Biochemist: The target is a hemerythrin-like domain-containing protein from a Deltaproteobacteria bacterium, or possibly one domain of it.

Target sequence: MTSFDALESAHRDIVPRLQMLCDAVRDAGEKDQLVFFDEIRVRIEKAHSVDELLEPFMALSTSAFRGFAMNWESIAILDEVLETSSHISEILARGEETVH

Starting 84-residue minibinder: SEEEKKKAIKKLKEKQIDLYEPLIKYFEKELADGNEKKTYGLSDMKIPDIPGVDKEDGEYKLAELIEVLKKVLKKAKEYVAKLN

Predicted starting complex, target first:
């Protein structure tokens, strides 16, 4: 059982965590952070292929360089998002994903 | 504390650098497979302005994208290496 569905994993594991991050930054009143992460969440949620994941995954890789003043809750959730995204990206890079 | 938060932010930046490498490898694999006509937008990737990296917004073909991302990664590694 070595097959891997990157799109399914992104929808199942990343989208809900990005929703949690969006909720956390919204509750903190951080409107710029909310816009940034919500756009990424929507792009991943609407993706219908691995190719459509690449741009939002790159966007996640840039988030810490944007100068956001993040609270601890948001940092912790983003850490989980990045860990999961890195796992998926490494599988994609090795070519171990299953295509239909 | 602010010092603990600084360390947590540095750790996040290191994880983001880790994410760049497999994505670039994926793009290189796509180029080798003959998918060179695909284009991607740097604004859609939200690539930040990094000192010393000259880039323009717009659609990039895969080979051009790979070159830009490698420059971004190199400068990001240099930037993170200088953090406390």
């Amino acid at each position: 059982m070595t097959s891997f569905d990157a799109l399914e994993s992104a929808h199942r594991d990343i989208v809900p965590r990005l929703q949690m991050l969006c909720d956390a930054v919204r509750d903190a009143g951080e409107k710029d952070q909310l816009v940034f992460f919500d756009e990424i969440r929507v792009r991943i949620e609407k993706a219908h292929s691995v190719d459509e994941l690449l741009e939002p995954f790159m966007a996640l890789s840039t988030s810490a360089f944007r100068g956001f003043a993040m609270n601890w809750e948001s940092i912790a959730i983003l850490d989980e998002v990045l860990e999961t995204s890195s796992h998926i990206s490494e599988i994609l890079a090795r070519g171990e994903e299953t295509v239909h | 504390s602010e010092e603990e938060k600084k360390k947590a932010i540095k750790k996040l930046k290191e994880k983001q650098i880790d994410l760049y490498e497999p994505l670039i490898k994926y793009f290189e694999k796509e180029l080798a497979d003959g998918n060179e006509k695909k284009t991607y937008g740097l604004s859609d990737m939200k690539i930040p302005d990094i000192p010393g990296v000259d880039k323009e917004d717009g659609e990039y073909k895969l080979a051009e994208l790979i070159e830009v991302l490698k420059k971004v990664l190199k400068k990001a590694k240099e930037y993170v290496a200088k953090l406390n």

Where does it sit?

Structural biologist: On a mostly helical surface, with hydrophobic target residues such as L54, M58 and F65 and acidic ones such as D51, E55 and D79. All structures and outcomes here are computed predictions and may not reflect real binding.

Biochemist: Binder K15, in the first helix, forms salt bridges with target D79 and E83 and touches L82. Is K15→N predicted to bind less well than the starting baseline?

Structural biologist: Yes, less well. Asparagine hydrogen-bonds to target D79 and still touches L82, but the salt bridges go. Binder K11 now pairs with D79, apparently without making up for the lost charge.

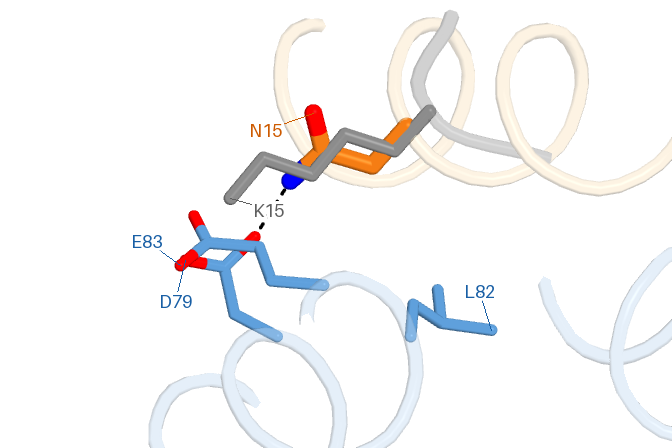
K15→N beside target D79, L82 and E83, with the old side chain gray, the new one orange and target residues blue. The close-ups each come from a single predicted structure, whose polar contacts are dashed; a bond that most other predictions lack is treated as absent in the text.

Biochemist: Binder Y40, on a strand, hydrogen-bonds to target D51 and lies against L54 and E55. Does Y40→N reduce predicted binding?

Structural biologist: Yes, it reduces it. Asparagine only grazes target E55, and neighboring binder G41 loses its backbone hydrogen bond there. The shorter side chain probably cannot span the tyrosine's site.

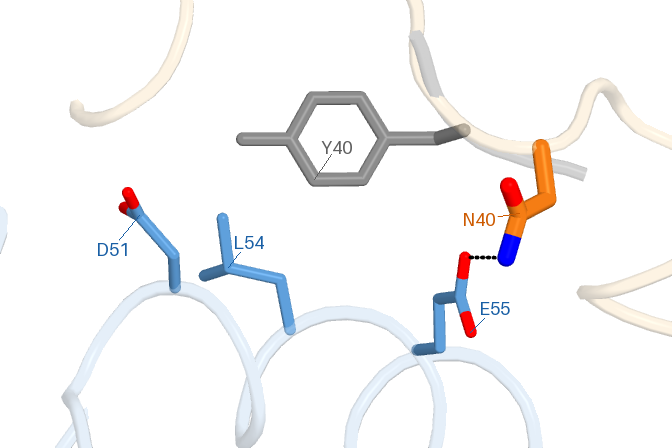
Y40→N with target D51, L54 and E55.

Biochemist: That G41 bonds to target E55 through its backbone. Assess whether G41→N damages binding.

Structural biologist: It doesn't; predicted binding improves, making this the baseline. The same bond remains, so contacts don't explain the gain. Replacing flexible glycine may steady the strand.

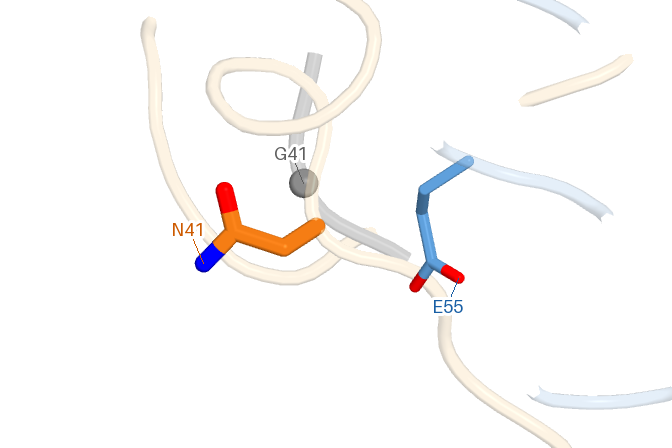
G41→N beside target E55.

Biochemist: Binder loop residue M45 rests on target E55 and M58, with a backbone hydrogen bond to A59. Does M45→Y strengthen binding?

Structural biologist: No, predicted binding gets much weaker. Tyrosine keeps the packing but loses the backbone bond, and binder Y40 comes away from target D51 and L54. The rigid ring may displace the loop and adjoining strand.

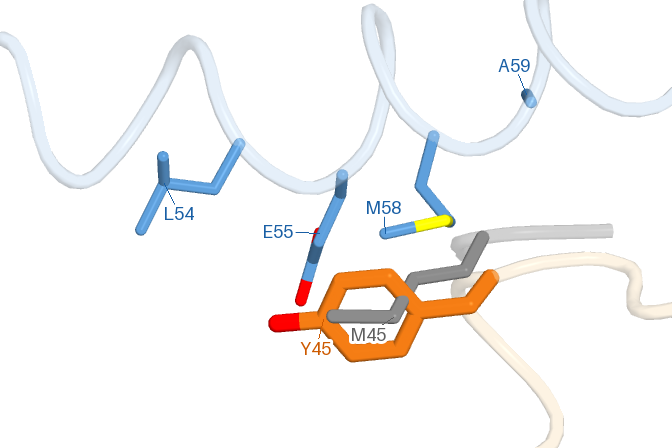
M45→Y with target L54, E55, M58 and A59.

Biochemist: In the first helix, binder E4 touches target W72, while L23 contacts target F57, M58 and S89. True or false: E4→Q/L23→E binds less tightly than the baseline.

Structural biologist: True, it is predicted to bind less tightly. Binder Q4 keeps its contact, while E23 loses target S89. I suspect the cost of a charge against hydrophobic F57 and M58, but neither mutation is tested alone.

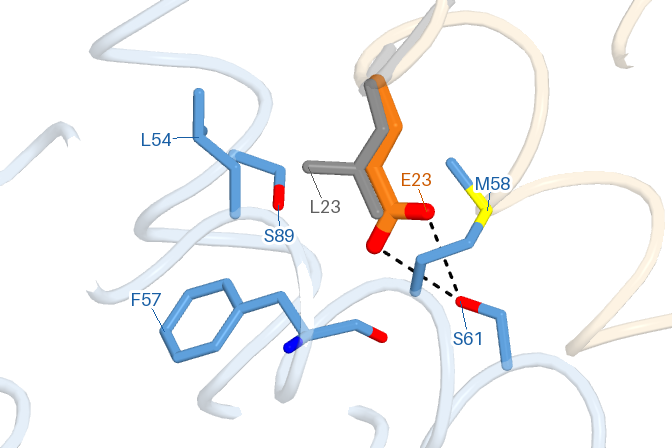
L23→E with target L54, F57, M58, S61 and S89.

Biochemist: Binder N41 has that backbone bond to target E55. Is N41→P something I'd regret ordering?

Structural biologist: Probably; predicted binding gets far worse. Proline touches target E55 but has no backbone NH to donate. Binder Y40 also loses target D51 and E55, suggesting a distorted strand.

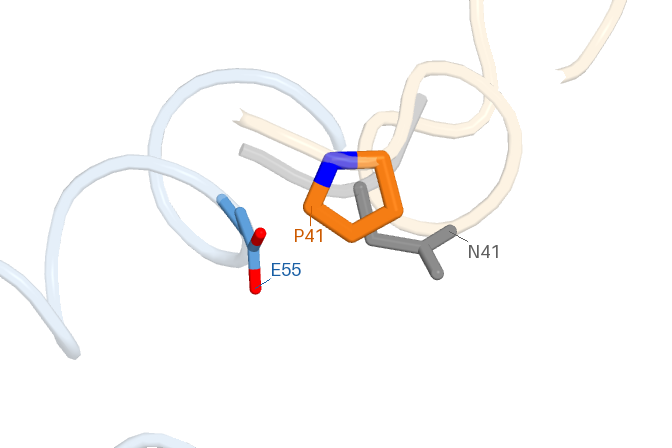
N41→P beside target E55.

Biochemist: Binder Y26, in the first helix, leans on target L54 and L92. Does Y26→I bind less well than the baseline?

Structural biologist: No, about as well in the model, so the baseline stays. Isoleucine keeps those contacts and adds target S89 and A93. Hydrophobic packing here seems not to require a ring.

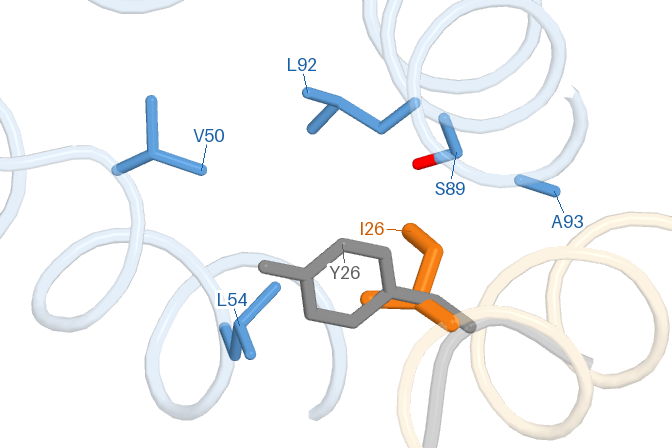
Y26→I with target V50, L54, S89, L92 and A93.

Biochemist: Binder K5 hydrogen-bonds to the backbone of target M70 and touches W72 and I75; binder Y40 bonds to target D51. Does K5→R/Y40→W reduce binding?

Structural biologist: Yes, the prediction is weaker. Arginine loses target I75. Tryptophan covers target L54 and E55 but not D51, which also loses its salt bridge to binder K38. The missing tyrosine hydroxyl may matter, though either mutation could be responsible.

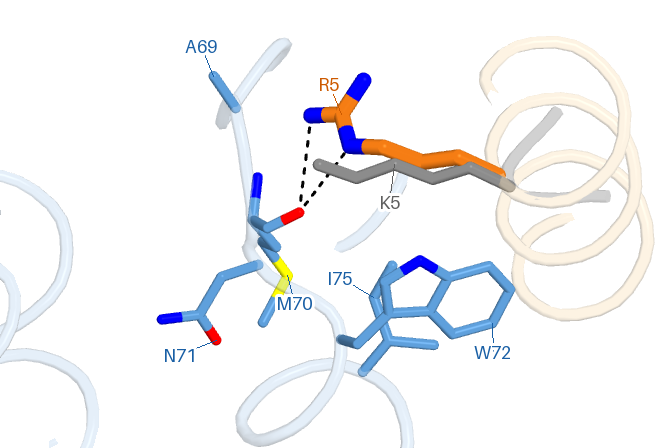
K5→R with target A69, M70, N71, W72 and I75.

Biochemist: Binder loop residue K46 lies along target F36, I40 and A59, pairs with E39, and bonds through its backbone to T62 and R66. Assess whether K46→F damages binding.

Structural biologist: It does; predicted binding suffers. The backbone bonds survive, but the salt bridge and the contact with target I40 vanish. Lysine likely suits this spot by offering a greasy stem and a charged tip.

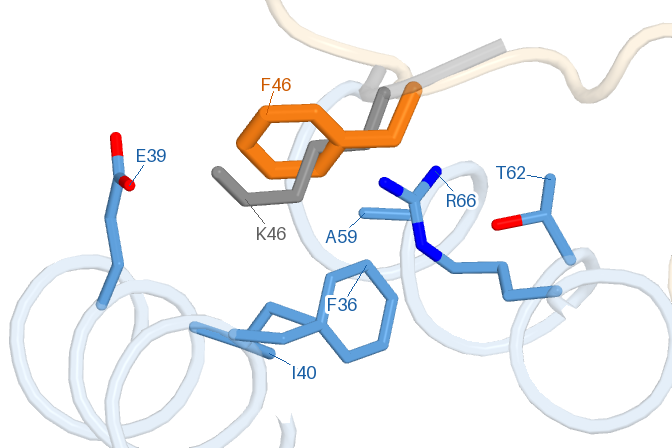
K46→F with target F36, E39, I40, A59, T62 and R66.

Biochemist: Back to binder Y40, spanning target D51, L54 and E55. Does Y40→I strengthen binding?

Structural biologist: No, it is expected to be much weaker. Isoleucine reaches only target E55, and binder N41 loses its backbone bond. Every replacement so far loses the hydrogen bond to target D51, suggesting that tyrosine's reach and hydroxyl work together.

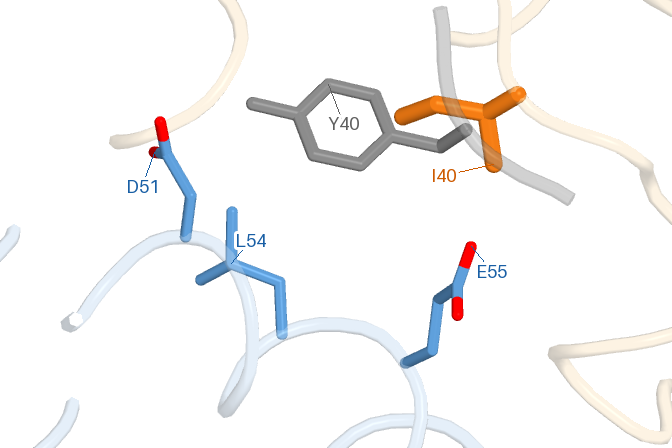
Y40→I with target D51, L54 and E55.

Biochemist: Binder Y26 contacts target L54 and L92, while K29, a turn along, grazes target L92, A93 and G95. True or false: Y26→M/K29→L binds less tightly than the baseline.

Structural biologist: True, by prediction. Methionine adds target S89 and A93, and leucine meets target E96, but binder Y40 slips off target D51 and L54. That slip may be the cost; I can't assign it to either mutation.

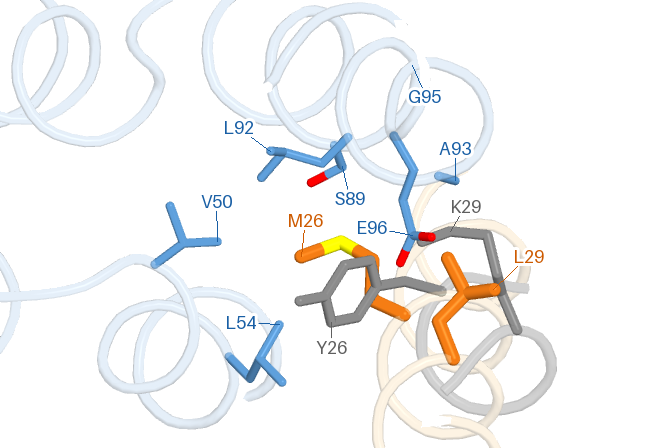
Y26→M/K29→L with target V50, L54, S89, L92, A93, G95 and E96.

Biochemist: Binder A76, in the second helix, touches target F65. Would I regret ordering A76→Y?

Structural biologist: No, it improves predicted binding and joins the baseline. The partner is still target F65, which a larger side chain probably covers more fully.

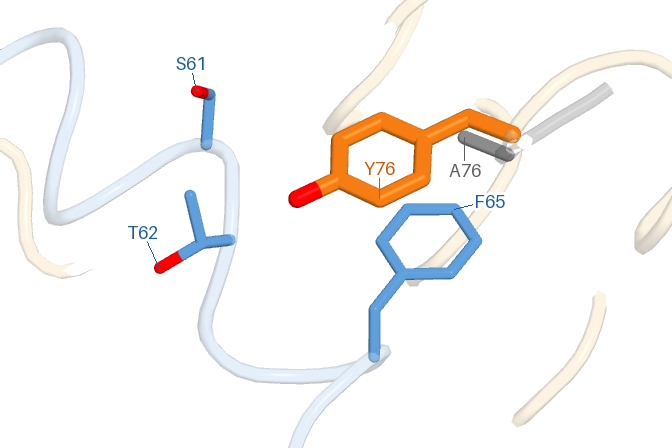
A76→Y with target S61, T62 and F65.

Biochemist: Binder Q16, in the first helix, hydrogen-bonds to the target backbone at L60, S63 and A64. Binder loop residue D44 pairs with target R43 but sits near the like-charged E55. Does Q16→N/D44→N bind less well than the baseline?

Structural biologist: No, it is predicted to bind better, and both mutations carry forward. Binder N16 bonds to the target backbone at T62, S63 and A64, and trades packing on L82 for F65. Binder N44 gives up the salt bridge but hydrogen-bonds to target E55. Relieved repulsion may help, though the mutations aren't separated.

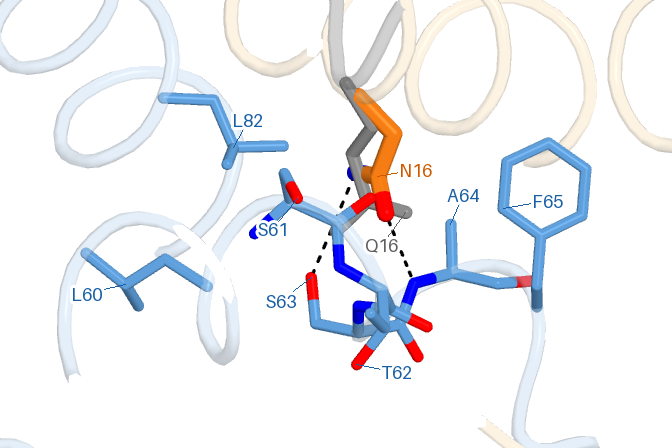
Q16→N with target L60, S61, T62, S63, A64, F65 and L82.

Biochemist: Binder K29 only skims target L92, A93 and G95. Does K29→Q reduce binding?

Structural biologist: No, predicted binding holds, and the baseline is unchanged. Glutamine makes no lasting contact, so the lysine probably contributes little.

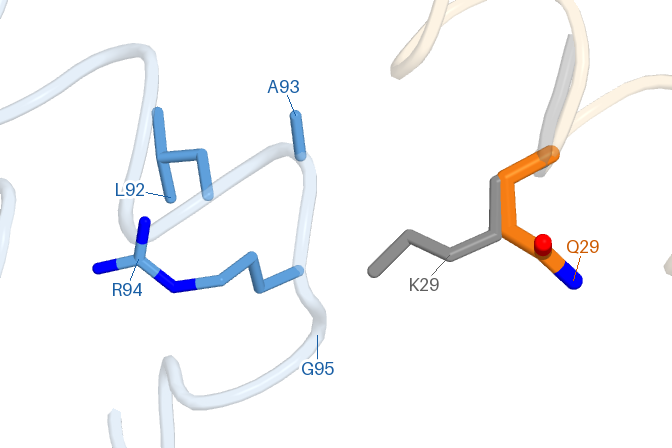
K29→Q near target L92, A93, R94 and G95.

Biochemist: Binder D18, in the first helix, has a backbone hydrogen bond to target S86. Assess whether D18→E damages binding.

Structural biologist: It doesn't; binding is stable in the model, and D18 stays. Glutamate only brushes target S86, so that bond seems dispensable.

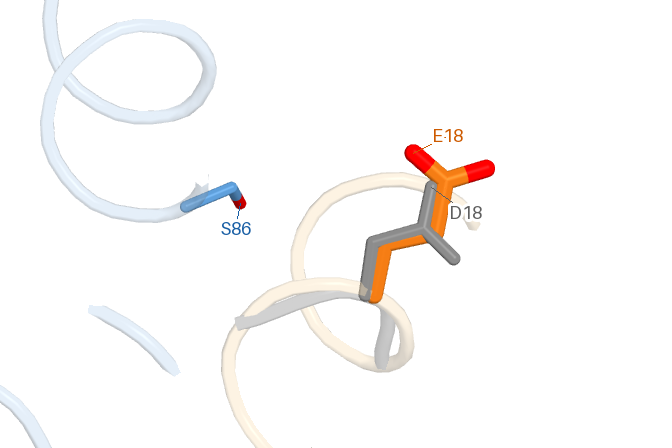
D18→E beside target S86.

Biochemist: Binder Y76 sits against target F65. Does Y76→L strengthen binding?

Structural biologist: No, predicted binding stays about the same, so the baseline keeps tyrosine. Leucine also meets target F65, with some reshuffling of nearby contacts. The earlier gain over alanine probably reflects bulk more than aromaticity.

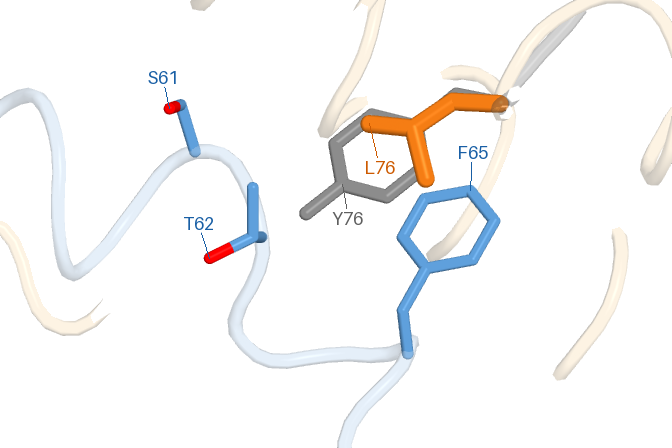
Y76→L with target S61, T62 and F65.

Biochemist: Binder Y79, on the same helix, also contacts target F65. True or false: Y79→F binds less tightly than the baseline.

Structural biologist: False; predicted binding is roughly equal, and Y79 stays. Phenylalanine preserves the contact, so the hydroxyl appears unnecessary.

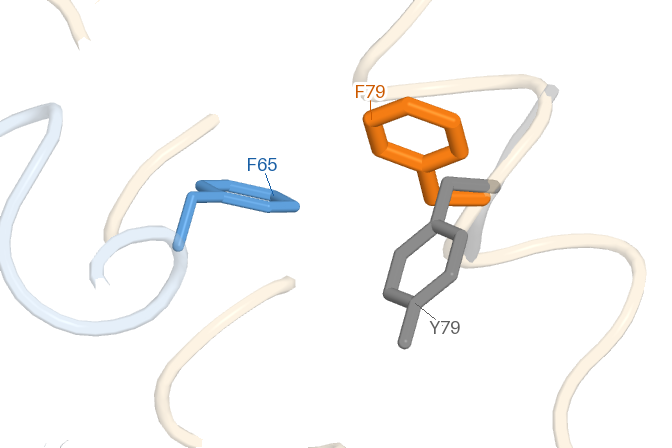
Y79→F beside target F65.

Biochemist: Which design comes out best overall?

Structural biologist: Q16→N/G41→N/D44→N/A76→Y. It is predicted to bind far better than the start, with a confidently modelled interface.

Final sequence: SEEEKKKAIKKLKEKNIDLYEPLIKYFEKELADGNEKKTYNLSNMKIPDIPGVDKEDGEYKLAELIEVLKKVLKKYKEYVAKLN

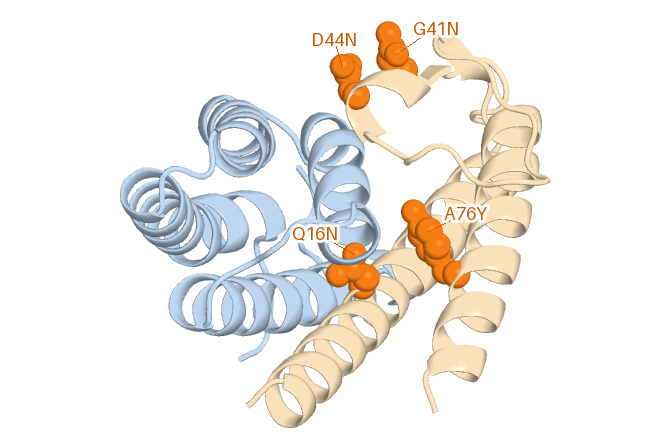
The final complex, with the target pale blue, the binder pale orange and side chains that differ from the start as orange spheres.

Biochemist: So what does this target want from a binder?

Structural biologist: The predictions favor binder Y40 reaching target D51, followed by an asparagine whose backbone bonds to target E55, and methionine at binder 45 against target M58. They favor lysines at binder 15, facing target D79 and E83, and at 46, facing target E39. Target F65 suits a bulky side chain at binder 76, either tyrosine or leucine. Asparagines at binder 16 and 44 are favored as a pair.

Binder positions 18, 26, 29 and 79 each tolerate a single swap without predicted gain. Avoid replacing binder Y40, removing the charge at 15 or 46, placing proline at 41 or tyrosine at 45, and, more tentatively, putting an acid at 23 against target F57 and M58.